The starting design was an antibody Fv with no reliably modelled position on its target, the CUB domain of the human inactive serine protease PAMR1. All structures and binding effects described here were predicted by computation, not measured in a laboratory.

Target: CGQVLRAPKGQILLESYPLNAHCEWTIHAKPGFVIQLRFVMLSLEFDYMCQYDYVEVRDGDNRDGQIIKRVCGNERPAPIQSIGSSLHVLFHSDGSKNFDGFHAIYEEI

Starting design: VH: QVQLVESGGGVVRPGRSLRLSCAASGFTFSSVTMNWVRQAPGKGLEWVAYIRGRSGDKYYRDSVKGRFTISRDDSKNTLYLQMNSLRTEDTAVYYCARGLYGVGDSETPGHALEVWGLGTTVTVSS VL: DIVMTQSPLSLSVTPGEPASISCRSSQSLVDSYGFTFVDWYLQKPGHSPQLLIYLNSFRASGVPDRFSGSGSGTEYTLKISRVEAEDVGVYYCMQSVQTPYTFGQGTKLEIK

This is the structural model for those sequences.
């Protein structure tokens, strides 16, 4: 699961119950543009530290970029914006509980 | 491969009951919000009800509250609509439809109806 | 209930020409997070409805890029940049910002 996204706007949708999942998306905007990511729905297992099930958003196109936000539970975060022209989104789940997933949309701006 | 197939429609007299079924395949049924939408002959679309996945929360349009019951059996991947006290104005093609993504919390608004079944026809006439 | 009002109710278009369908809502369709819950559906003759546009401006999977949605507040528009023969049918807008979800009355698109 996961993919490289180059359209000027689109979505990331994960519905269903992959346990022990590791999914990566990379979003590329045109040079000079940044990416805004917004969650339409978020339904992950809640943990105070988001250690078990989470979505982690980083600036750049890989796992080594600066963390912008890590989320879990069902409270949607404020809109997330990249610093540069790429955004990396990682979904991780453990083996303990099912979740409904998440739906995010992105736009280059 | 995502598929929704409705059944259970028919011709009945006012005051009678019918139970519609919608068999789902190709996705994790238990995690998604399911909807019923109807269309009277020669008319537009009318949303009837939804049932959320995990929570099982239900909502109905006012004209069917107390008469219709939406339900789901996740072990059979099947959505139901129990229609009691049917009226002639309930005559329509009934579609089941899957929301665009899985169930959120109770504060998440509804979502686009991404996948639709072929419909099943209910005719209520004396 | 939120009333969705479409115009025109019928539209006849020469193939290759643009088309535009309006939908006006009785109240704002923007939720507290800034999403606009307006969807557009096409029902081709003899078929079930199919999703074209969700969240006002996002194309559903497999929908050609000649379809676009826009609008804000209470005014929304579906545009088809170049109408093709396969685009005939009835177009519906729907709001899903609050229950009960409500559809517009439909716009029939025909080819001249």
């Amino acid at each position: 699961c996961g993919q490289v996204l180059r359209a000027p706007k689109g979505q990331i949708l994960l519905e269903s119950y992959p346990l022990n999942a590791h999914c990566e998306w990379t979003i590329h905007a045109k040079p000079g543009f940044v990416i805004q990511l917004r969650f339409v729905m978020l339904s992950l297992e809640f943990d105070y530290m988001c250690q078990y099930d989470y979505v982690e958003v980083r600036d750049g196109d890989n796992r080594d970029g600066q963390i912008i936000k890590r989320v879990c539970g069902n409270e949607r975060p404020a809109p997330i914006q990249s610093i540069g022209s790429s955004l990396h989104v990682l979904f991780h789940s453990d083996g303990s509980k099912n979740f409904d997933g998440f739906h995010a949309i992105y736009e280059e701006i | 491969q995502v598929q929704l197939v409705e059944s259970g429609g028919g011709v009945v007299r006012p005051g009678r009951s019918l139970r519609l079924s919608c068999a789902a395949s190709g996705f994790t049924f238990s995690s998604v919000t399911m909807n019923w939408v109807r269309q009277a002959p020669g008319k537009g679309l009318e949303w009837v009800a939804y049932i959320r996945g995990r929570s099982g929360d239900k909502y109905y349009r006012d004209s069917v509250k107390g008469r219709f019951t939406i339900s789901r059996d996740d072990s059979k991947n099947t959505l139901y609509l129990q229609m009691n006290s049917l009226r002639t104005e309930d005559t329509a093609v009934y579609y089941c439809a899957r929301g665009l993504y899985g169930v959120g919390d109770s504060e998440t608004p509804g979502h686009a109806l991404e996948v639709w079944g072929l419909g099943t026809t209910v005719t209520v006439s004396s | 209930d939120i009333v969705m009002t479409q115009s025109p109710l019928s539209l006849s278009v020469t193939p290759g020409e643009p088309a535009s369908i309006s939908c006006r809502s009785s109240q704002s369709l923007v939720d507290s997070y800034g999403f606009t819950f307006v969807d557009w559906y096409l029902q081709k003759p003899g078929h079930s409805p199919q999703l074209l546009i969700y969240l006002n401006s996002f194309r559903a999977s497999g929908v050609p890029d000649r379809f676009s949605g826009s609008g804000s507040g209470t005014e929304y528009t579906l545009k088809i940049s170049r109408v093709e023969a396969e685009d005939v049918g009835v177009y519906y807008c729907m709001q899903s910002v609050q229950t009960p979800y409500t559809f517009g009355q439909g716009t029939k698109l025909e080819i001249k």

Binder residues are marked HC (heavy chain) or LC (light chain), and unmarked residues belong to the target. Numbering runs sequentially along each chain.

The first mutant carried HC G102T in CDR-H3. Binding to the target under this edit was predicted to be impaired. Threonine restricts a backbone more than glycine does, but neither design had a dependable pose from which to read a cause.

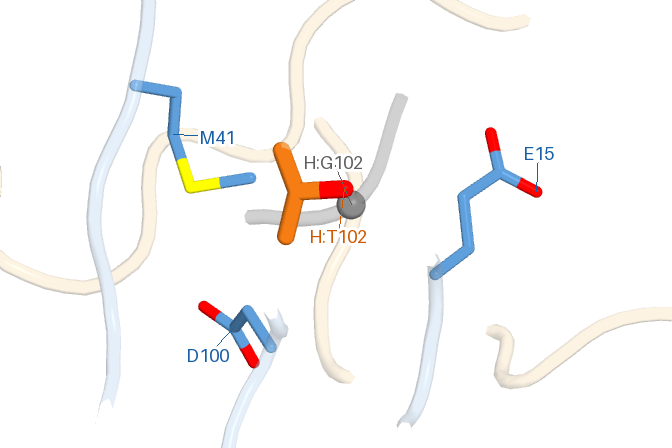
HC G102T is shown with the old residue in gray, the new in orange, and target Glu15, Met41 and Asp100 in blue. Here and below, any dashes link polar atoms that lie close in one sampled model; some don't hold up in repeat predictions, and the text doesn't count them.

HC R54P replaced a long, positive side chain in CDR-H2 with a rigid ring. After this edit, the binder was expected to bind more loosely. Its placement stayed uncertain, leaving the loss unexplained.

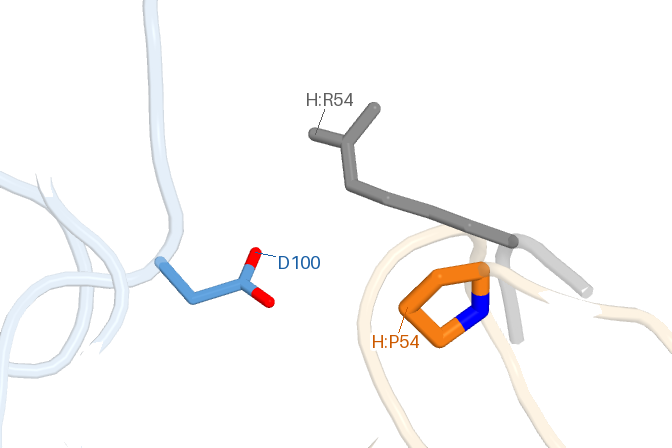
HC R54P is shown with target Asp100.

HC S31N + R54Q + G102E altered all three heavy-chain loops and made them more negative overall. According to the structural model, the combination decreased binding. No trustworthy contacts emerged to separate the edits.

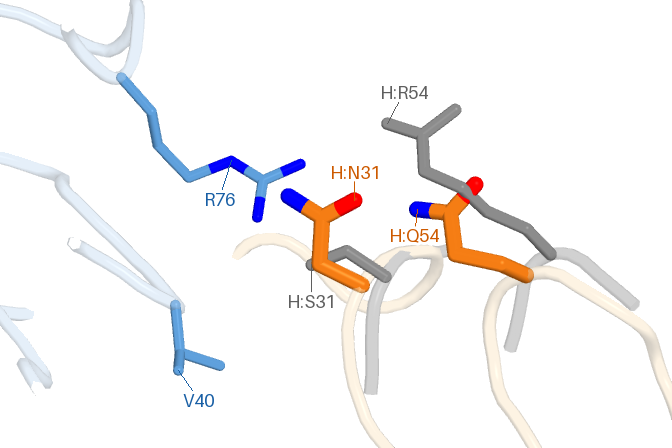
HC R54Q and S31N appear with target Val40 and Arg76.

HC L100R + HC G102Y + LC F58D added charge and bulk to CDR-H3 and exchanged a CDR-L2 ring for an acid. Predicted binding was impaired, again without a settled pose.

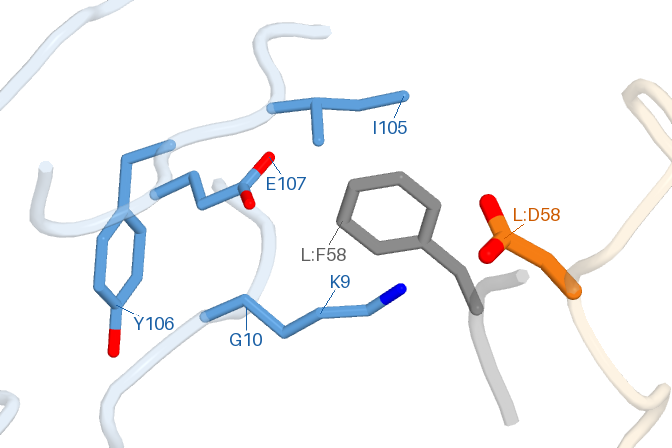
LC F58D is drawn with target Lys9, Gly10, Ile105 and Glu107.

LC F35Y added a single hydroxyl to a ring in CDR-L1. Afterward, the binder was modelled as binding more loosely. Burying an unpaired hydroxyl is costly, although the pose was too doubtful to show whether that happened.

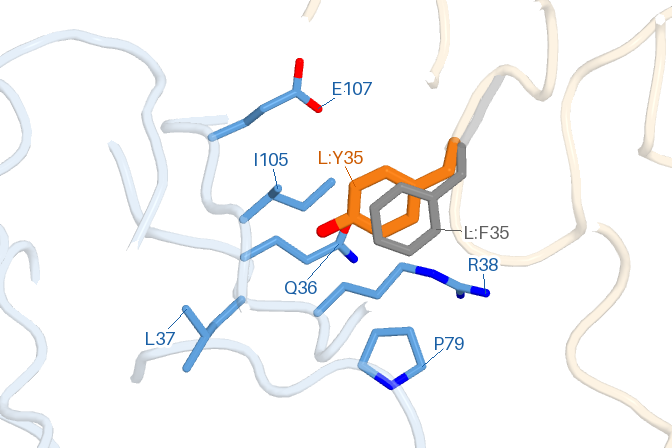
LC F35Y appears with target Arg38, Pro79 and Ile105.

HC G104Y + HC T108D + LC F58R put a ring and an acid into CDR-H3 and a positive charge into CDR-L2. According to the model, these edits decreased binding. The interface remained undefined, and the start was still the working design.

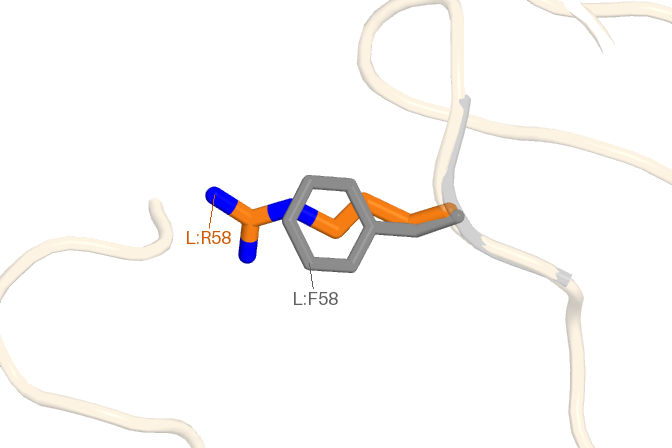
LC F58R is shown with no target residue close enough to draw.

HC V103A trimmed a branched CDR-H3 side chain to a methyl group. Binding under this edit was predicted to be improved, and the mutant became the working design. The Fv now took a definite pose, in which HC Ala103 only grazed Met41. So slight a contact suggested that alanine helped by relieving crowding or letting the loop change shape.

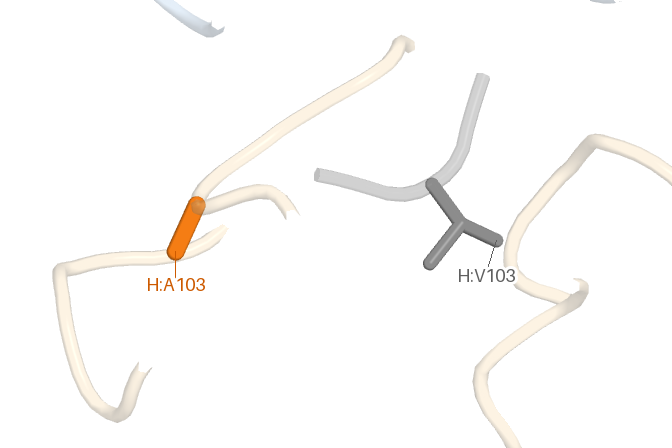
HC V103A is shown with the old binder overlaid on the new pose and no target residue within drawing range.

The next mutant was HC F27L + LC Y33R + LC F35Y. HC Phe27 had made no lasting target contact, whereas LC Tyr33 had rested on Arg76, and LC Phe35 on Arg38, Phe39, Val40 and Ile105. After these edits, the binder was expected to bind far more loosely. It lost its defined pose. Repulsion between the new arginine and Arg76 was one plausible cause, and the hydroxyl at LC 35, already unfavorable alone, was another.

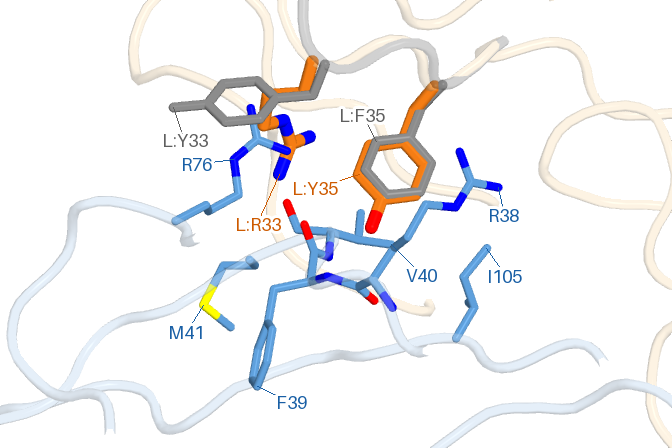
LC F35Y and Y33R appear with target Arg38, Val40, Arg76 and Ile105.

HC Y101H + LC F35Y + LC F58D changed three aromatic residues. HC Tyr101 had lain against Leu13, Glu15, Met41, Phe102 and His103 and hydrogen-bonded to the backbone of Leu14 and Glu15. LC Phe58 had touched Lys9, Glu107 and Ile105, sharing the last with LC Phe35. According to the model, the combination greatly decreased binding. The pose again became uncertain. Besides repeating the unfavorable hydroxyl, the edits may have uncovered Ile105 and set an acid against Glu107.

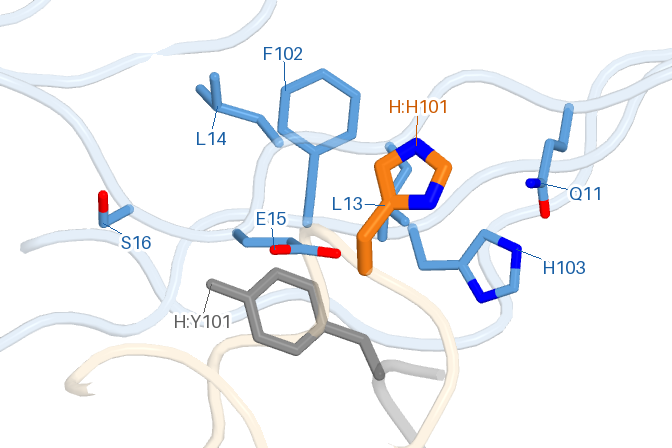
HC Y101H is drawn with target Leu13, Leu14, Glu15 and His103.

HC T28Y + Y101S + G102L replaced a threonine hydrogen-bonded to Ser16, the broadly packed tyrosine, and a glycine that brushed Met41. Predicted binding was roughly preserved, and the working design was kept. HC Tyr28 leaned on Ser16, HC Ser101 scarcely reached Met41, and HC Leu102 found no steady partner. The ring at HC 101 was thus apparently less essential than its contacts implied, unless the other edits compensated.

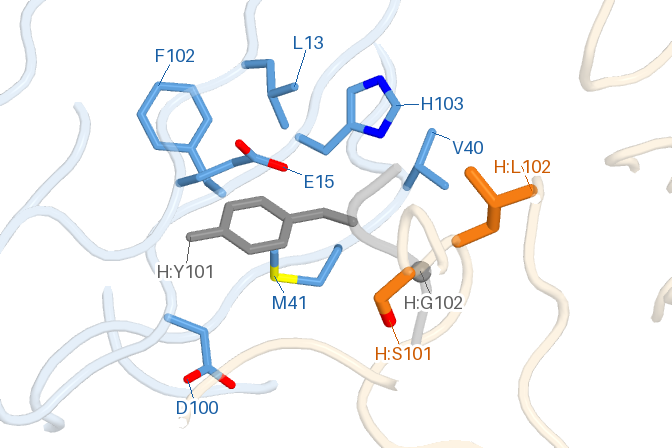
HC Y101S and G102L appear with target Leu13, Glu15, Met41 and His103.

HC D105V + LC Y33N + LC F35I changed residues that had sat against Asn74, Arg76 and the patch around Val40, respectively. Afterward, the binder was predicted to bind far more tightly, and all three edits were carried forward. HC Val105 still touched Asn74, and LC Ile35 covered Arg38 and Val40. LC Asn33 stayed against Arg76 while hydrogen-bonding to the backbone of Phe39 and Pro77 and, through its own backbone, to Arg38. A short, neutral amide suits exposed backbone, and these bonds may have outweighed the lost contacts of HC Thr28 with Ser16 and LC Leu55 with Ile105. None of the edits was tested alone, however.

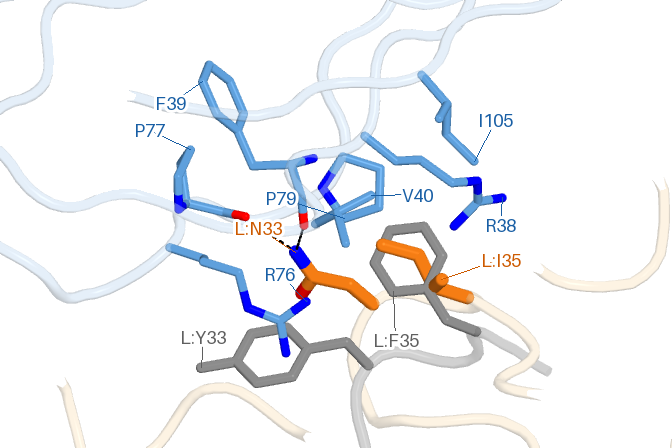
LC F35I and Y33N are drawn with target Arg38, Phe39, Val40, Arg76 and Pro77.

HC V105D + HC E107M + LC Y54L restored the aspartate beside Asn74, replaced a glutamate that grazed the same residue, and removed a framework tyrosine hydrogen-bonded to Gln11. According to the model, these edits increased binding, giving a new working design. HC Asp105 hydrogen-bonded to Ser43, touched Phe99 and bonded through its backbone to Asn74, despite the like charge of nearby Asp100. HC Met107 and LC Leu54 hardly met the target. Since aspartate had lacked these bonds earlier, the surrounding changes probably let CDR-H3 seat differently.

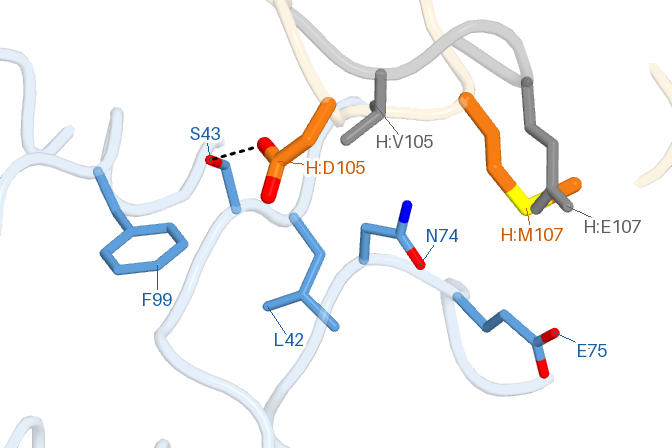
HC V105D and E107M appear with target Ser43, Asn74 and Phe99.

In HC L100P + Y101G + M107K, the outgoing leucine and methionine had only brushed His103 and Asn74, respectively. The tyrosine had covered Leu13, Met41 and His103, hydrogen-bonding to the last. Binding under these edits was computed to be impaired. Proline and glycine made only glancing contacts, and lysine made no steady one. New packing arose elsewhere, but HC Ala103 lost its bond to Asp100, and LC Asn33 its hold on Phe39 and Arg76. Because serine had been tolerated at HC 101, a disturbed loop seemed a likelier cause than loss of the ring alone.

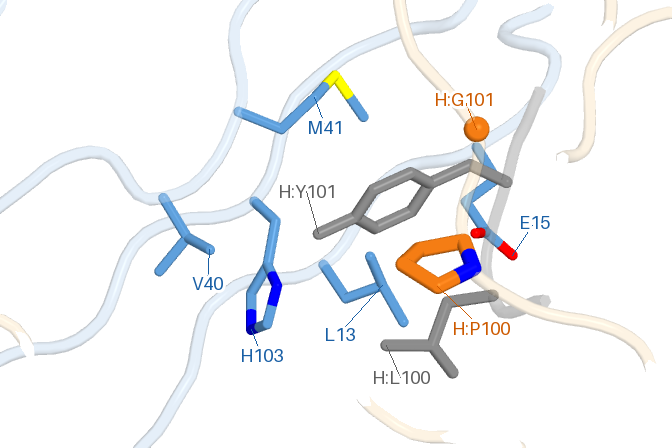
HC Y101G and L100P are shown with target Leu13, Glu15, Met41 and His103.

HC T108E + LC N33D + LC N56D introduced three acids. HC Thr108 had nestled against Val40 and Met41 and bonded to the Val40 backbone, LC Asn33 had held the backbone of Phe39 and Pro77, and LC Asn56 had lacked a steady target contact. After these edits, the binder was expected to bind far more loosely. LC Asp33 gained a salt bridge to Arg76 but gave up the bonds to Phe39 and Pro77, probably because a carboxylate cannot donate hydrogen bonds. HC Glu108 merely skimmed the surface, and CDR-H3 lost bonds to His103, Asp100 and Asn74. New heavy-chain contacts, including a salt bridge to Glu15, apparently did not compensate.

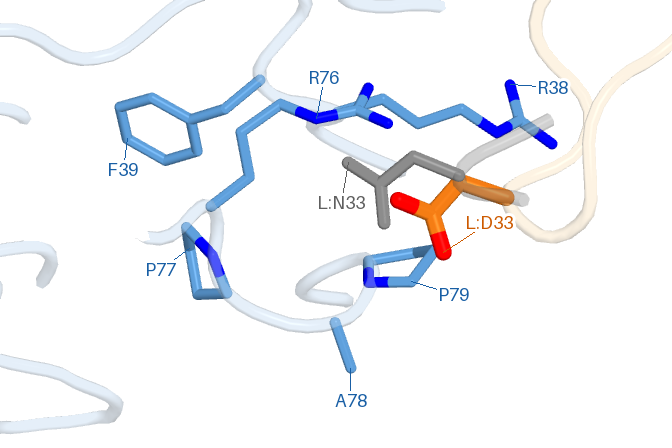
LC N33D is drawn with target Arg38, Phe39, Arg76, Pro77 and Pro79.

HC R54P + HC D105I + LC N33D placed the same amide-to-acid edit in different company. HC Arg54 had formed a salt bridge with Asp100, lain along Asn98 and Phe99, and bonded to the Asn98 backbone, while HC Asp105 had bonded to Ser43. According to the model, the combination greatly decreased binding. HC Pro54 simply rested on Asp100, HC Ile105 kept Asn74 and Phe99 but lost Ser43, and LC Asp33 repeated its exchange of hydrogen bonds for a salt bridge. Losing polar anchors on both chains likely explained the size of the drop.

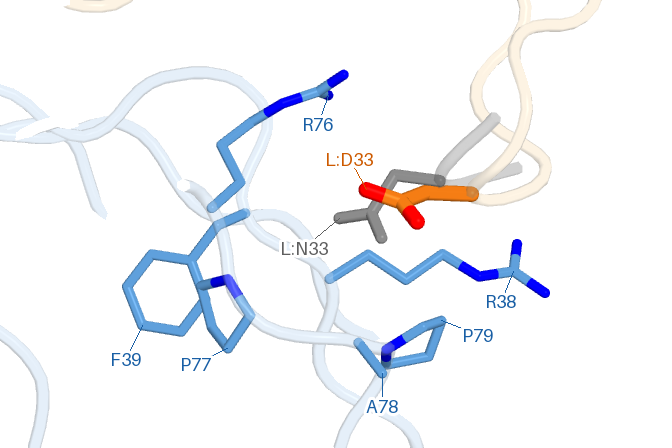
LC N33D appears with target Arg38, Phe39, Arg76 and Pro77.

HC R54S + LC L54Q + LC S57T changed the arginine paired with Asp100, the leucine grazing Gln11 and a serine hydrogen-bonded to Lys9. Predicted binding was impaired. LC Gln54 gained a hydrogen bond to Gln11 and LC Thr57 kept the bonds to Lys9, but HC Ser54 offered only a hydrogen bond to Asp100. CDR-H3 also lost bonds to Asp100, Asn74 and Val40, suggesting that the long arginine had helped position the heavy chain, although its role was not isolated.

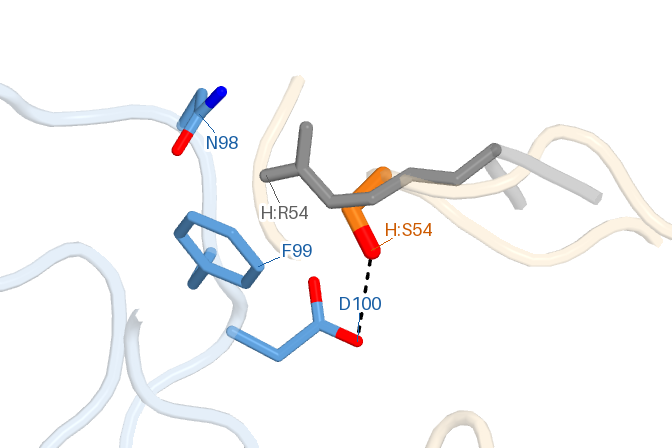
HC R54S is shown with target Asn98, Phe99 and Asp100.

The best design overall was therefore the twelfth mutant, which differed from the start by HC V103A + E107M and LC Y33N + F35I + Y54L. It had a confidently modelled interface and was predicted to bind far better than the start.

Final design: VH: QVQLVESGGGVVRPGRSLRLSCAASGFTFSSVTMNWVRQAPGKGLEWVAYIRGRSGDKYYRDSVKGRFTISRDDSKNTLYLQMNSLRTEDTAVYYCARGLYGAGDSMTPGHALEVWGLGTTVTVSS VL: DIVMTQSPLSLSVTPGEPASISCRSSQSLVDSNGITFVDWYLQKPGHSPQLLILLNSFRASGVPDRFSGSGSGTEYTLKISRVEAEDVGVYYCMQSVQTPYTFGQGTKLEIK

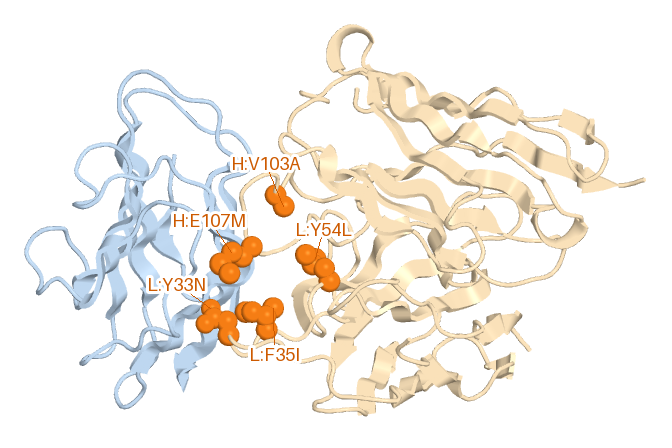
The whole complex is shown with the target in pale blue, the binder in pale orange and the side chains that differ from the start as orange spheres.

On this target, the predictions favored nonpolar packing around Val40, Met41 and Ile105, bordered by hydrogen bonds that often involved backbone. The light chain supplied hydrophobic LC Ile35, Phe37, Leu55 and Phe58, a neutral amide at LC 33, an acid at LC 31 for Arg76, and a small hydroxyl at LC 57 for Lys9. On the heavy chain, the predictions favored arginine at HC 54 and small residues at HC 103 and 104, all engaging Asp100, with aspartate at HC 105 for Ser43 and threonine at HC 108 for Val40. HC Ser106 and HC Tyr101 covered Met41, though the tyrosine was replaceable in one combination.

The predictions disfavored proline at HC 54, threonine at HC 102 and tyrosine at LC 35, each tested alone in the starting design. On the evidence of combined edits only, they also argued against a charge at LC 33, LC 58 or HC 108, even where it offered a new salt bridge.